Side-chain changes in an antibody against a Vibrio phosphopantetheine attachment site domain

An arginine on a glutamate-rich loop of the target meets both chains of the starting antibody Fv. The target is a phosphopantetheine attachment site domain protein from Vibrio. Every structure and effect on binding described here is computed, not measured.

Target: MEERLLAIWMDVSQLDNIDRDMTVFELGLDSIKVIDISEQIYKEMKIRLEWEEFNVISTFNDTLSLLNEKKALLENA

Starting design: VH: QVQLVQSGAEVKKPGASVKVSCKASGYTIGDYYTNWVRQAPGQGLEWMGEISRGDRWTYYDEKFQGRVTMTRDTSISTAYMELSRLRSDDTAVYYCARADYGTPVNSYYWGQGTTVTVSS VL: DIQMTQSPSFLSASVGDRVTITCRASQSVISYLAWYQQKPEKAPKRLIYKISTLDSGVPSRFSGSGSGTEFTLTISSLQPEDFATYYCQQYIIPPETFGQGTKLEIK

In silico complex, binder last:
């Protein structure tokens, strides 16, 4: 999960080094890029994100924690 | 105002193909998902598949994999669903829908439906 | 695939009644649960998404609640125009499966 998420973040941000605690906004990205990240996550991992839980104030670490939680809930049915 | 207008009713023989069109107005078709859902007579709703924003991928229900193709032509604001090797249990009303996942505004709009009848 | 099971399949009620319809998922859908209304010979209409968020223009007598695997749609005071078939749907994992439907008829 972490490696795939990092690849998505680097691809969308076009950065080769990601501060995992900076928000999407602090990394210089906008709402269009947030949507691009969420679309790539859905494509790669089949985990849907809504705006209230993933937006311009989200960080890589926030998103990783959220995705791990969702994956655990979906697997522990 | 958002509107999805679908092509007219079709009667097909088993083994044929059908291509249903869905013309969008009031929005840019490529900015949204287009979902396809069908409903057999007297039955519930059955999700068939999706085409993503920007036509980046399609995702089909396993039961239709290999028989369904979903496409869009943005130049005429039209989505298409083609189902091949038709059989009598493909008789249904076929709906297109516009979905808006992961944005601040979440909305969902349906076309009026297209009746496809498969009989010998 | 996630199976969605509605209860009851068929409901008879009077104008003014409080009506509840339940939906059970075969596994957690987190909060990715929607409710649809369909009248005869018409396309469905989404009423609610994210368990409890009303779509624009949906009357406030409609409400949704629940979590994880168990969800309810409530109509607080049934109106003549509410006689329809209602479907729940999960949209967390494709295929985005629907419940079998609950037909609400006038008593």
């Amino acid at each position: 999960m972490e490696e795939r998420l990092l690849a998505i973040w680097m691809d969308v941000s076009q950065l080769d080094n990601i501060d995992r605690d900076m928000t999407v906004f602090e990394l210089g990205l906008d709402s269009i890029k947030v949507i691009d990240i969420s679309e790539q996550i859905y494509k790669e991992m089949k985990i849907r994100l809504e705006w209230e839980e993933f937006n311009v104030i989200s960080t890589f670490n926030d998103t990783l924690s959220l995705l791990n939680e969702k994956k655990a809930l979906l697997e522990n049915a | 105002q958002v509107q999805l207008v679908q092509s007219g009713a079709e009667v097909k023989k088993p083994g044929a193909s059908v291509k249903v069109s869905c013309k969008a107005s009031g929005y840019t078709i490529g900015d949204y998902y287009t979902n396809w859902v069908r409903q057999a007579p007297g039955q519930g709703l059955e999700w068939m598949g999706e085409i993503s924003r920007g036509d980046r991928w399609t995702y089909y229900d396993e039961k239709f994999q290999g028989r369904v193709t979903m496409t869009r032509d943005t130049s005429i604001s039209t989505a298409y669903m083609e189902l091949s090797r038709l059989r009598s249990d493909d008789t249904a009303v076929y709906y297109c829908a516009r979905a808006d996942y992961g944005t601040p505004v979440n909305s969902y709009y349906w076309g009026q439906g297209t009746t496809v009848t498969v009989s010998s | 695939d996630i199976q969605m099971t509605q209860s009851p399949s068929f409901l008879s009620a009077s104008v003014g009644d409080r009506v509840t319809i339940t939906c059970r998922a075969s596994q957690s859908v987190i909060s990715y649960l929607a409710w649809y209304q369909q009248k005869p010979e018409k396309a469905p209409k989404r009423l609610i998404y994210k368990i409890s968020t009303l779509d624009s223009g949906v009357p406030s007598r409609f409400s949704g609640s629940g979590s994880g695997t168990e969800f309810t749609l409530t109509i607080s005071s049934l109106q003549p125009e509410d006689f329809a078939t209602y479907y729940c749907q999960q949209y967390i994992i494709p295929p985005e499966t629907f419940g079998q439907g609950t037909k609400l008829e006038i008593k």

HC and LC mark the antibody's heavy and light chains, and unmarked residues belong to the target. Numbering is sequential along each chain. Each trial alters the parent, the best design so far.

Trial 1. HC Y101I + LC Y91G replaces two tyrosines that lie against R48, the second also bonding to it through the backbone. With these changes in the sequence, predicted affinity is far lower, and the parent stays. No reliable binding pose emerges, perhaps because the arginine needs an aromatic neighbour.

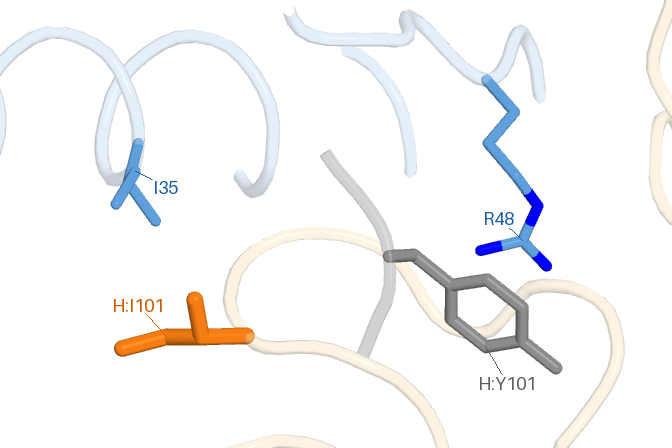
HC Y101I laid onto the parent's pose, with the old side chain gray, the new one orange and target I35 and R48 blue. Only one of the repeated predictions is pictured each time, with dashes for its possible hydrogen bonds; the text counts only contacts that most of the models share.

Trial 2. HC Y101Q + LC S28F changes one tyrosine on R48 and a serine that grazes L73, L74 and A77. As a result, modelled affinity drops sharply, and both are discarded. The antibody cannot be placed with confidence, so contacts offer no explanation.

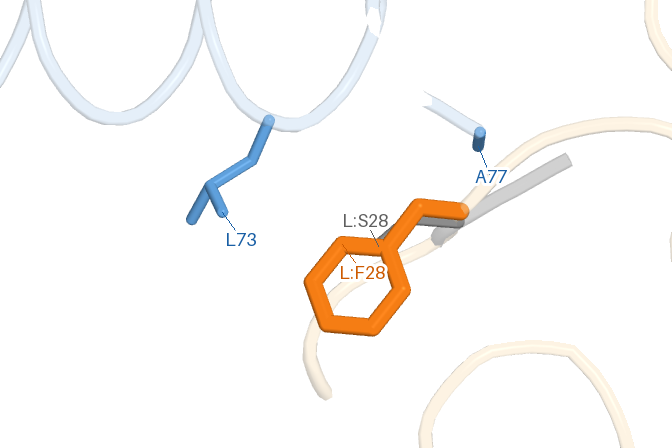
LC S28F with target L73 and A77.

Trial 3. HC W57F + LC K50R alters a tryptophan resting on E39, Y42 and K43, and a lysine touching E50 and salt-bridged to E52. The model expects binding to rise, so this becomes the parent. The phenylalanine keeps Y42 and K43, the arginine keeps the bridge and lies along E52, and HC R53 reaches I35. A smaller ring may fit the helix better, though either change could be responsible.

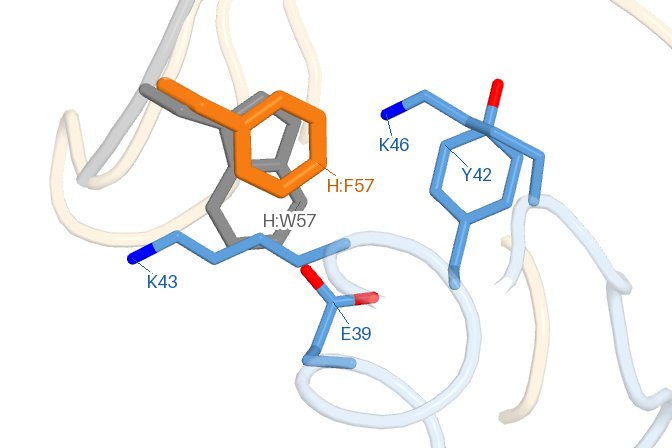
HC W57F with target E39, Y42, K43 and K46.

Trial 4. HC F57Y adds a hydroxyl to the ring contacting Y42 and K43. Predicted engagement is reduced relative to the parent, which stays. Both contacts persist, but HC E50 loses its packing against Y42 and LC Y32 its bond to the target's E50 backbone. The hydroxyl may shift the fit.

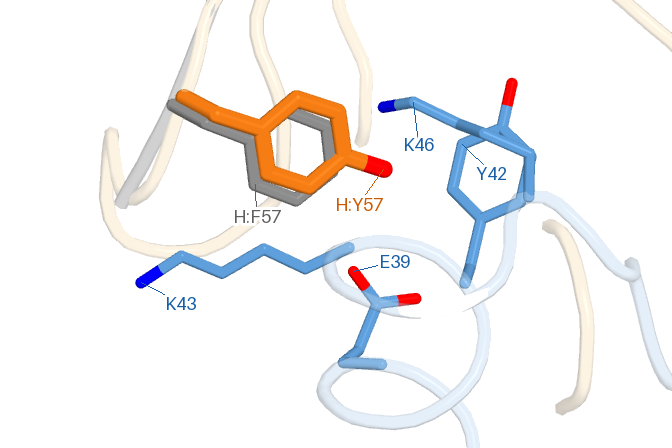
HC F57Y with target E39, Y42, K43 and K46.

Trial 5. LC I30Y + LC R50K replaces an isoleucine against K70, L73 and L74, and the arginine paired with E52. The pair makes computed binding weaker and is dropped. The tyrosine keeps K70 and L73 and bonds to the E69 backbone, while the lysine holds E52. LC Y32 loses its packing against K70, which may offset the new bond.

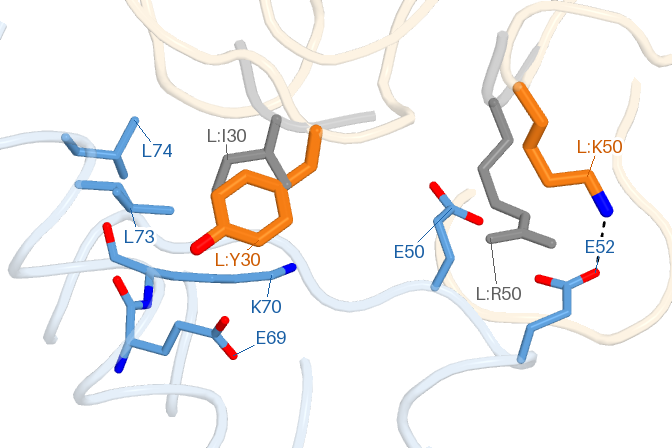
LC I30Y + LC R50K with target E50, E52, E69, K70, L73 and L74.

Trial 6. LC Y32W + LC R50N changes a tyrosine hydrogen-bonded to E53, K70 and the R48 and E50 backbones, along with the partner of E52. Once both are in, expected affinity is much lower, and the parent stands. The tryptophan touches R48 and K70 without those bonds, and the asparagine only brushes E52. Lost polar contacts at either position are the likely cost.

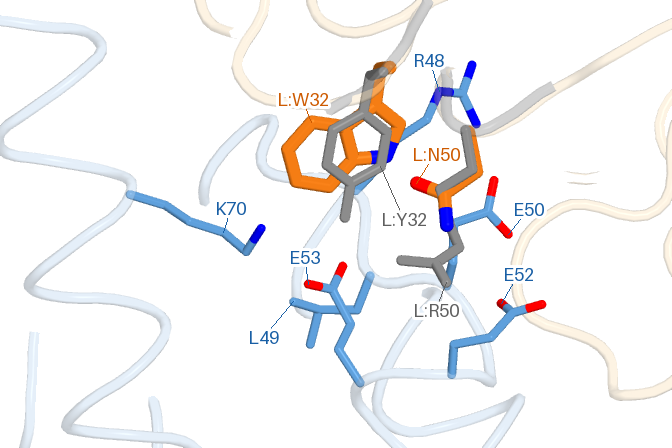
LC Y32W + LC R50N with target R48, L49, E50, E52, E53 and K70.

Trial 7. HC G54R + LC I93T replaces a glycine with no lasting contact and an isoleucine against L74. Predicted affinity increases, and both carry forward. The arginine forms salt bridges with D36 and E39, the threonine bonds to the K46 backbone, and HC R56 moves from D36 to E39 and Q40. Either the added charge facing this acidic patch or the new hydrogen bond could account for the gain.

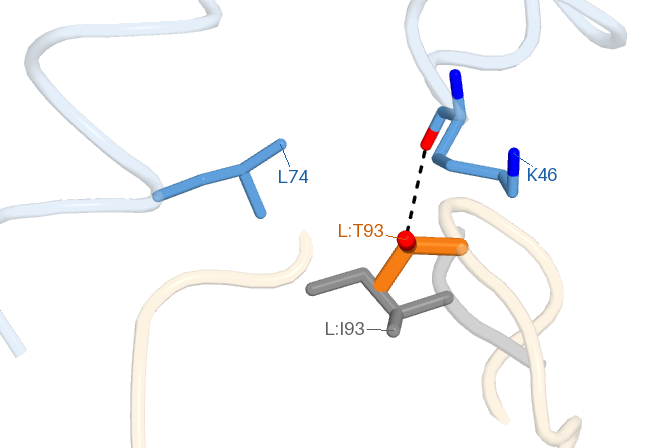
LC I93T with target K46 and L74.

Trial 8. HC Y101R + LC R50K exchanges the tyrosine on R48 and the arginine on E52. The model expects binding to fall steeply, so neither is kept. The lysine still bridges E52, but the new arginine sits against R48, which loses its salt bridge to HC E50. Repulsion between like charges is a plausible cause.

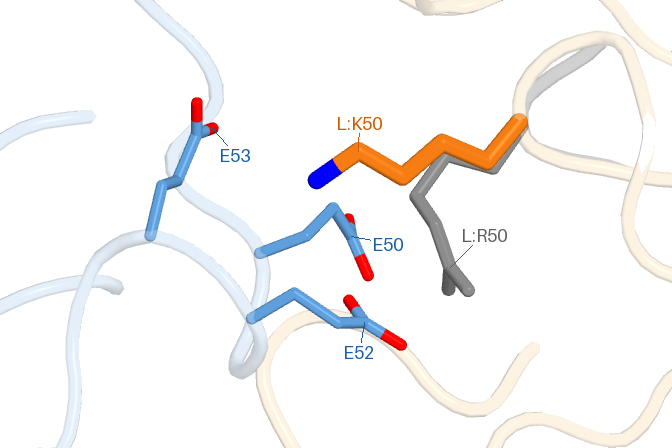
LC R50K with target E50, E52 and E53.

Trial 9. LC I30Y + LC R50K is tried on the current parent, where the isoleucine touches K70 and L73 and the arginine pairs with E52. Modelled engagement improves, giving a new parent. The new side chains make the same contacts as in trial 5, while HC R56 regains D36 and the HC G102 backbone bonds to E50. The different outcome suggests a dependence on the changes from trial 7.

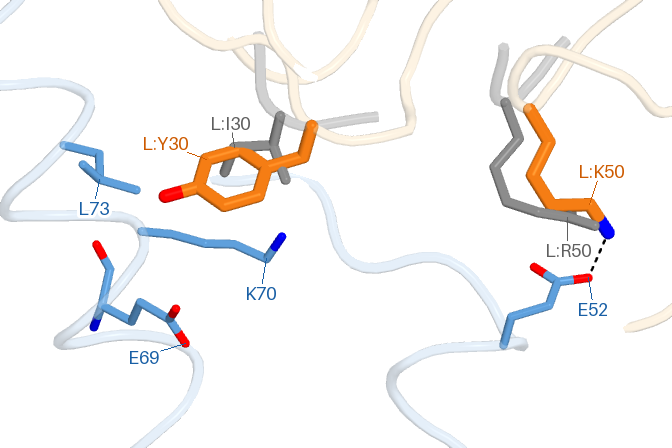
LC I30Y + LC R50K with target E52, E69, K70 and L73.

Trial 10. HC Y59D replaces a ring lying against K46. It makes predicted binding much weaker and is rejected. The aspartate forms a salt bridge with K46, but HC R56 loses D36 and LC Y30 its bond to E69. The ring may help seat the antibody in a way a short acid cannot.

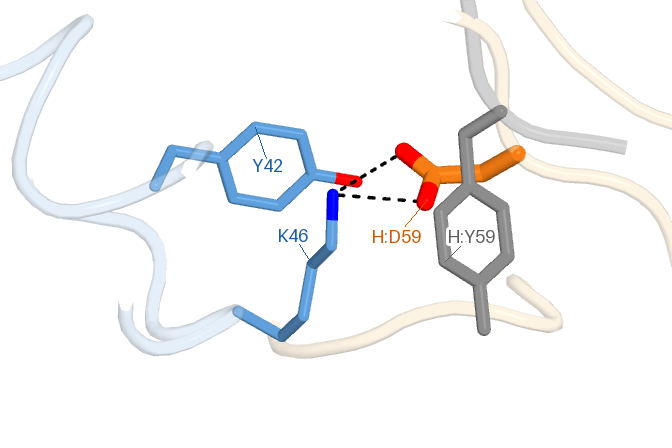
HC Y59D with target Y42 and K46.

Trial 11. LC I92E changes a residue joined to R48 by a backbone-to-backbone hydrogen bond. With glutamate in place, computed affinity is far lower, and the parent remains. That bond survives and a salt bridge to K70 appears, but HC E50 loses its bridge to R48 and LC Y30 its bond to E69. The new ion pair probably does not repay the disruption.

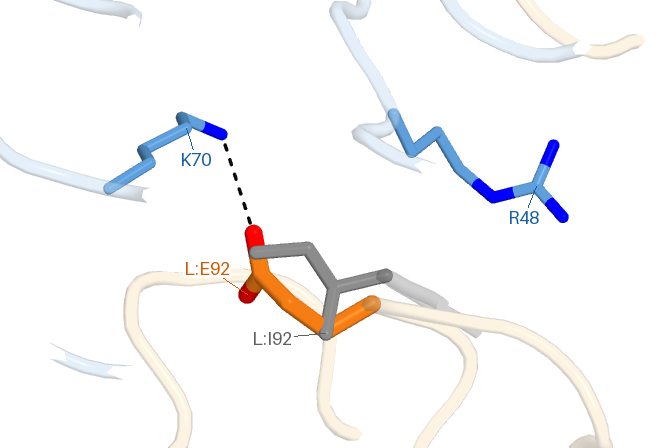
LC I92E with target R48 and K70.

Trial 12. HC R53Y + HC Y101E replaces an arginine bridged to E39 and the tyrosine on R48. As a result, predicted affinity decreases greatly, and both are dropped. There is no trustworthy pose to inspect, but an opposite charge for R48 apparently cannot make up for what the pair removes.

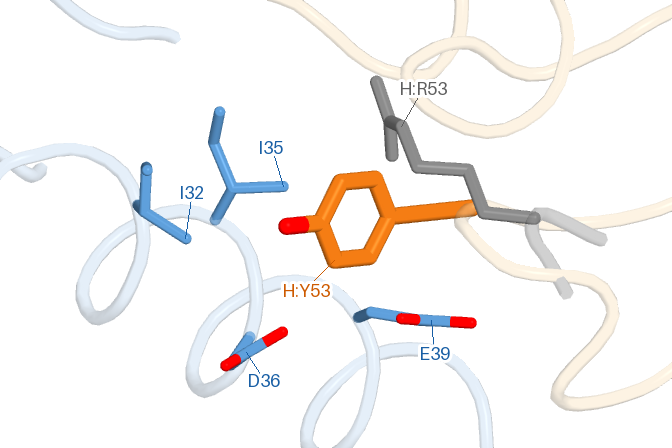
HC R53Y with target I32, I35, D36 and E39.

Trial 13. HC S52W + LC Q27T changes a serine that just reaches E39 and a glutamine against A77. The model expects a large fall in binding, so the parent stays. The tryptophan covers E39, Y42 and K43, and the threonine keeps A77 and bonds to the L73 backbone. HC Y33 loses its packing against E39 and HC R56 both salt bridges, suggesting that the bulky ring displaces its neighbours.

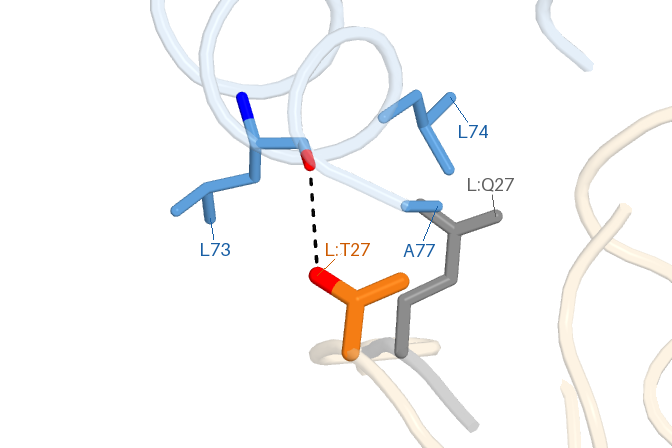
LC Q27T with target L73, L74 and A77.

Trial 14. LC E96L replaces a glutamate salt-bridged to R48. Predicted engagement is better than the parent's, and the change is kept. The leucine only skims Y42 and R48, but HC Y59 now rests on Y42 and bonds to the Y42 and K43 backbones. Since HC E50 still pairs with R48, a second acid may cost more to strip of water than it returns.

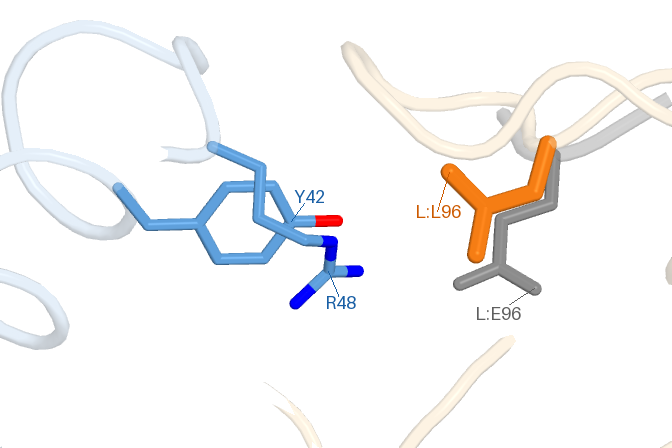
LC E96L with target Y42 and R48.

Trial 15. LC Y30I replaces the tyrosine that touches K70 and L73 and bonds to the E69 backbone. It makes modelled binding weaker and is not kept. The isoleucine retains K70 and L73 but cannot make the bond, and LC I92 loses its packing against both residues. These losses probably explain the preference for tyrosine in this parent.

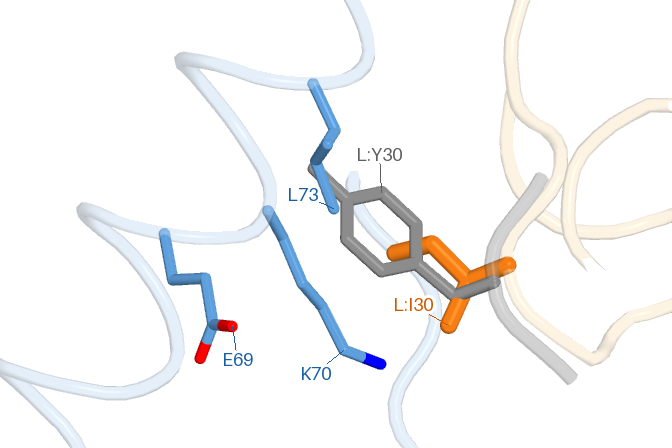
LC Y30I with target E69, K70 and L73.

The best design comes from trial 14 and is predicted to bind far better than the start. It carries HC G54R + HC W57F + LC I30Y + LC I93T + LC E96L.

Final design: VH: QVQLVQSGAEVKKPGASVKVSCKASGYTIGDYYTNWVRQAPGQGLEWMGEISRRDRFTYYDEKFQGRVTMTRDTSISTAYMELSRLRSDDTAVYYCARADYGTPVNSYYWGQGTTVTVSS VL: DIQMTQSPSFLSASVGDRVTITCRASQSVYSYLAWYQQKPEKAPKRLIYKISTLDSGVPSRFSGSGSGTEFTLTISSLQPEDFATYYCQQYITPPLTFGQGTKLEIK

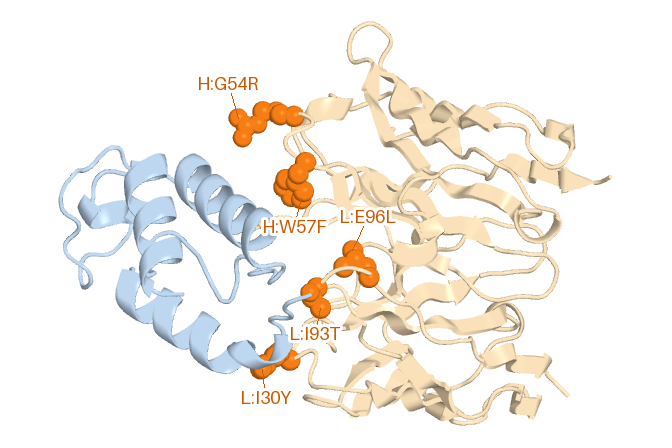
The final complex, with the target pale blue, the antibody pale orange and side chains that differ from the start as orange spheres.

Around R48, the predictions favor aromatic rings and backbone hydrogen bonds, supplied by HC Y101, LC Y32, LC Y91 and LC I92. They prefer a single acidic partner, HC E50, with leucine at LC 96. Every variant lacking HC Y101 fares far worse, although each also carries a second change.

Opposite D36 and E39, the favored design has arginines at HC 53, 54 and 56, while HC F57 and HC Y59 cover Y42, K43 and K46. On the light chain, it keeps a positive charge at LC 50 for E52 and offers hydroxyls to the target's backbone from LC T93 and LC Y30, the latter's value apparently depending on context.

The predictions disfavor acids at HC 59 and LC 92 and tyrosine at HC 57. Paired changes also argue, less firmly, against tryptophan at HC 52 or LC 32 and positive charge beside R48. A new salt bridge alone does not ensure better predicted binding, so each change should be judged by its effect across the whole interface.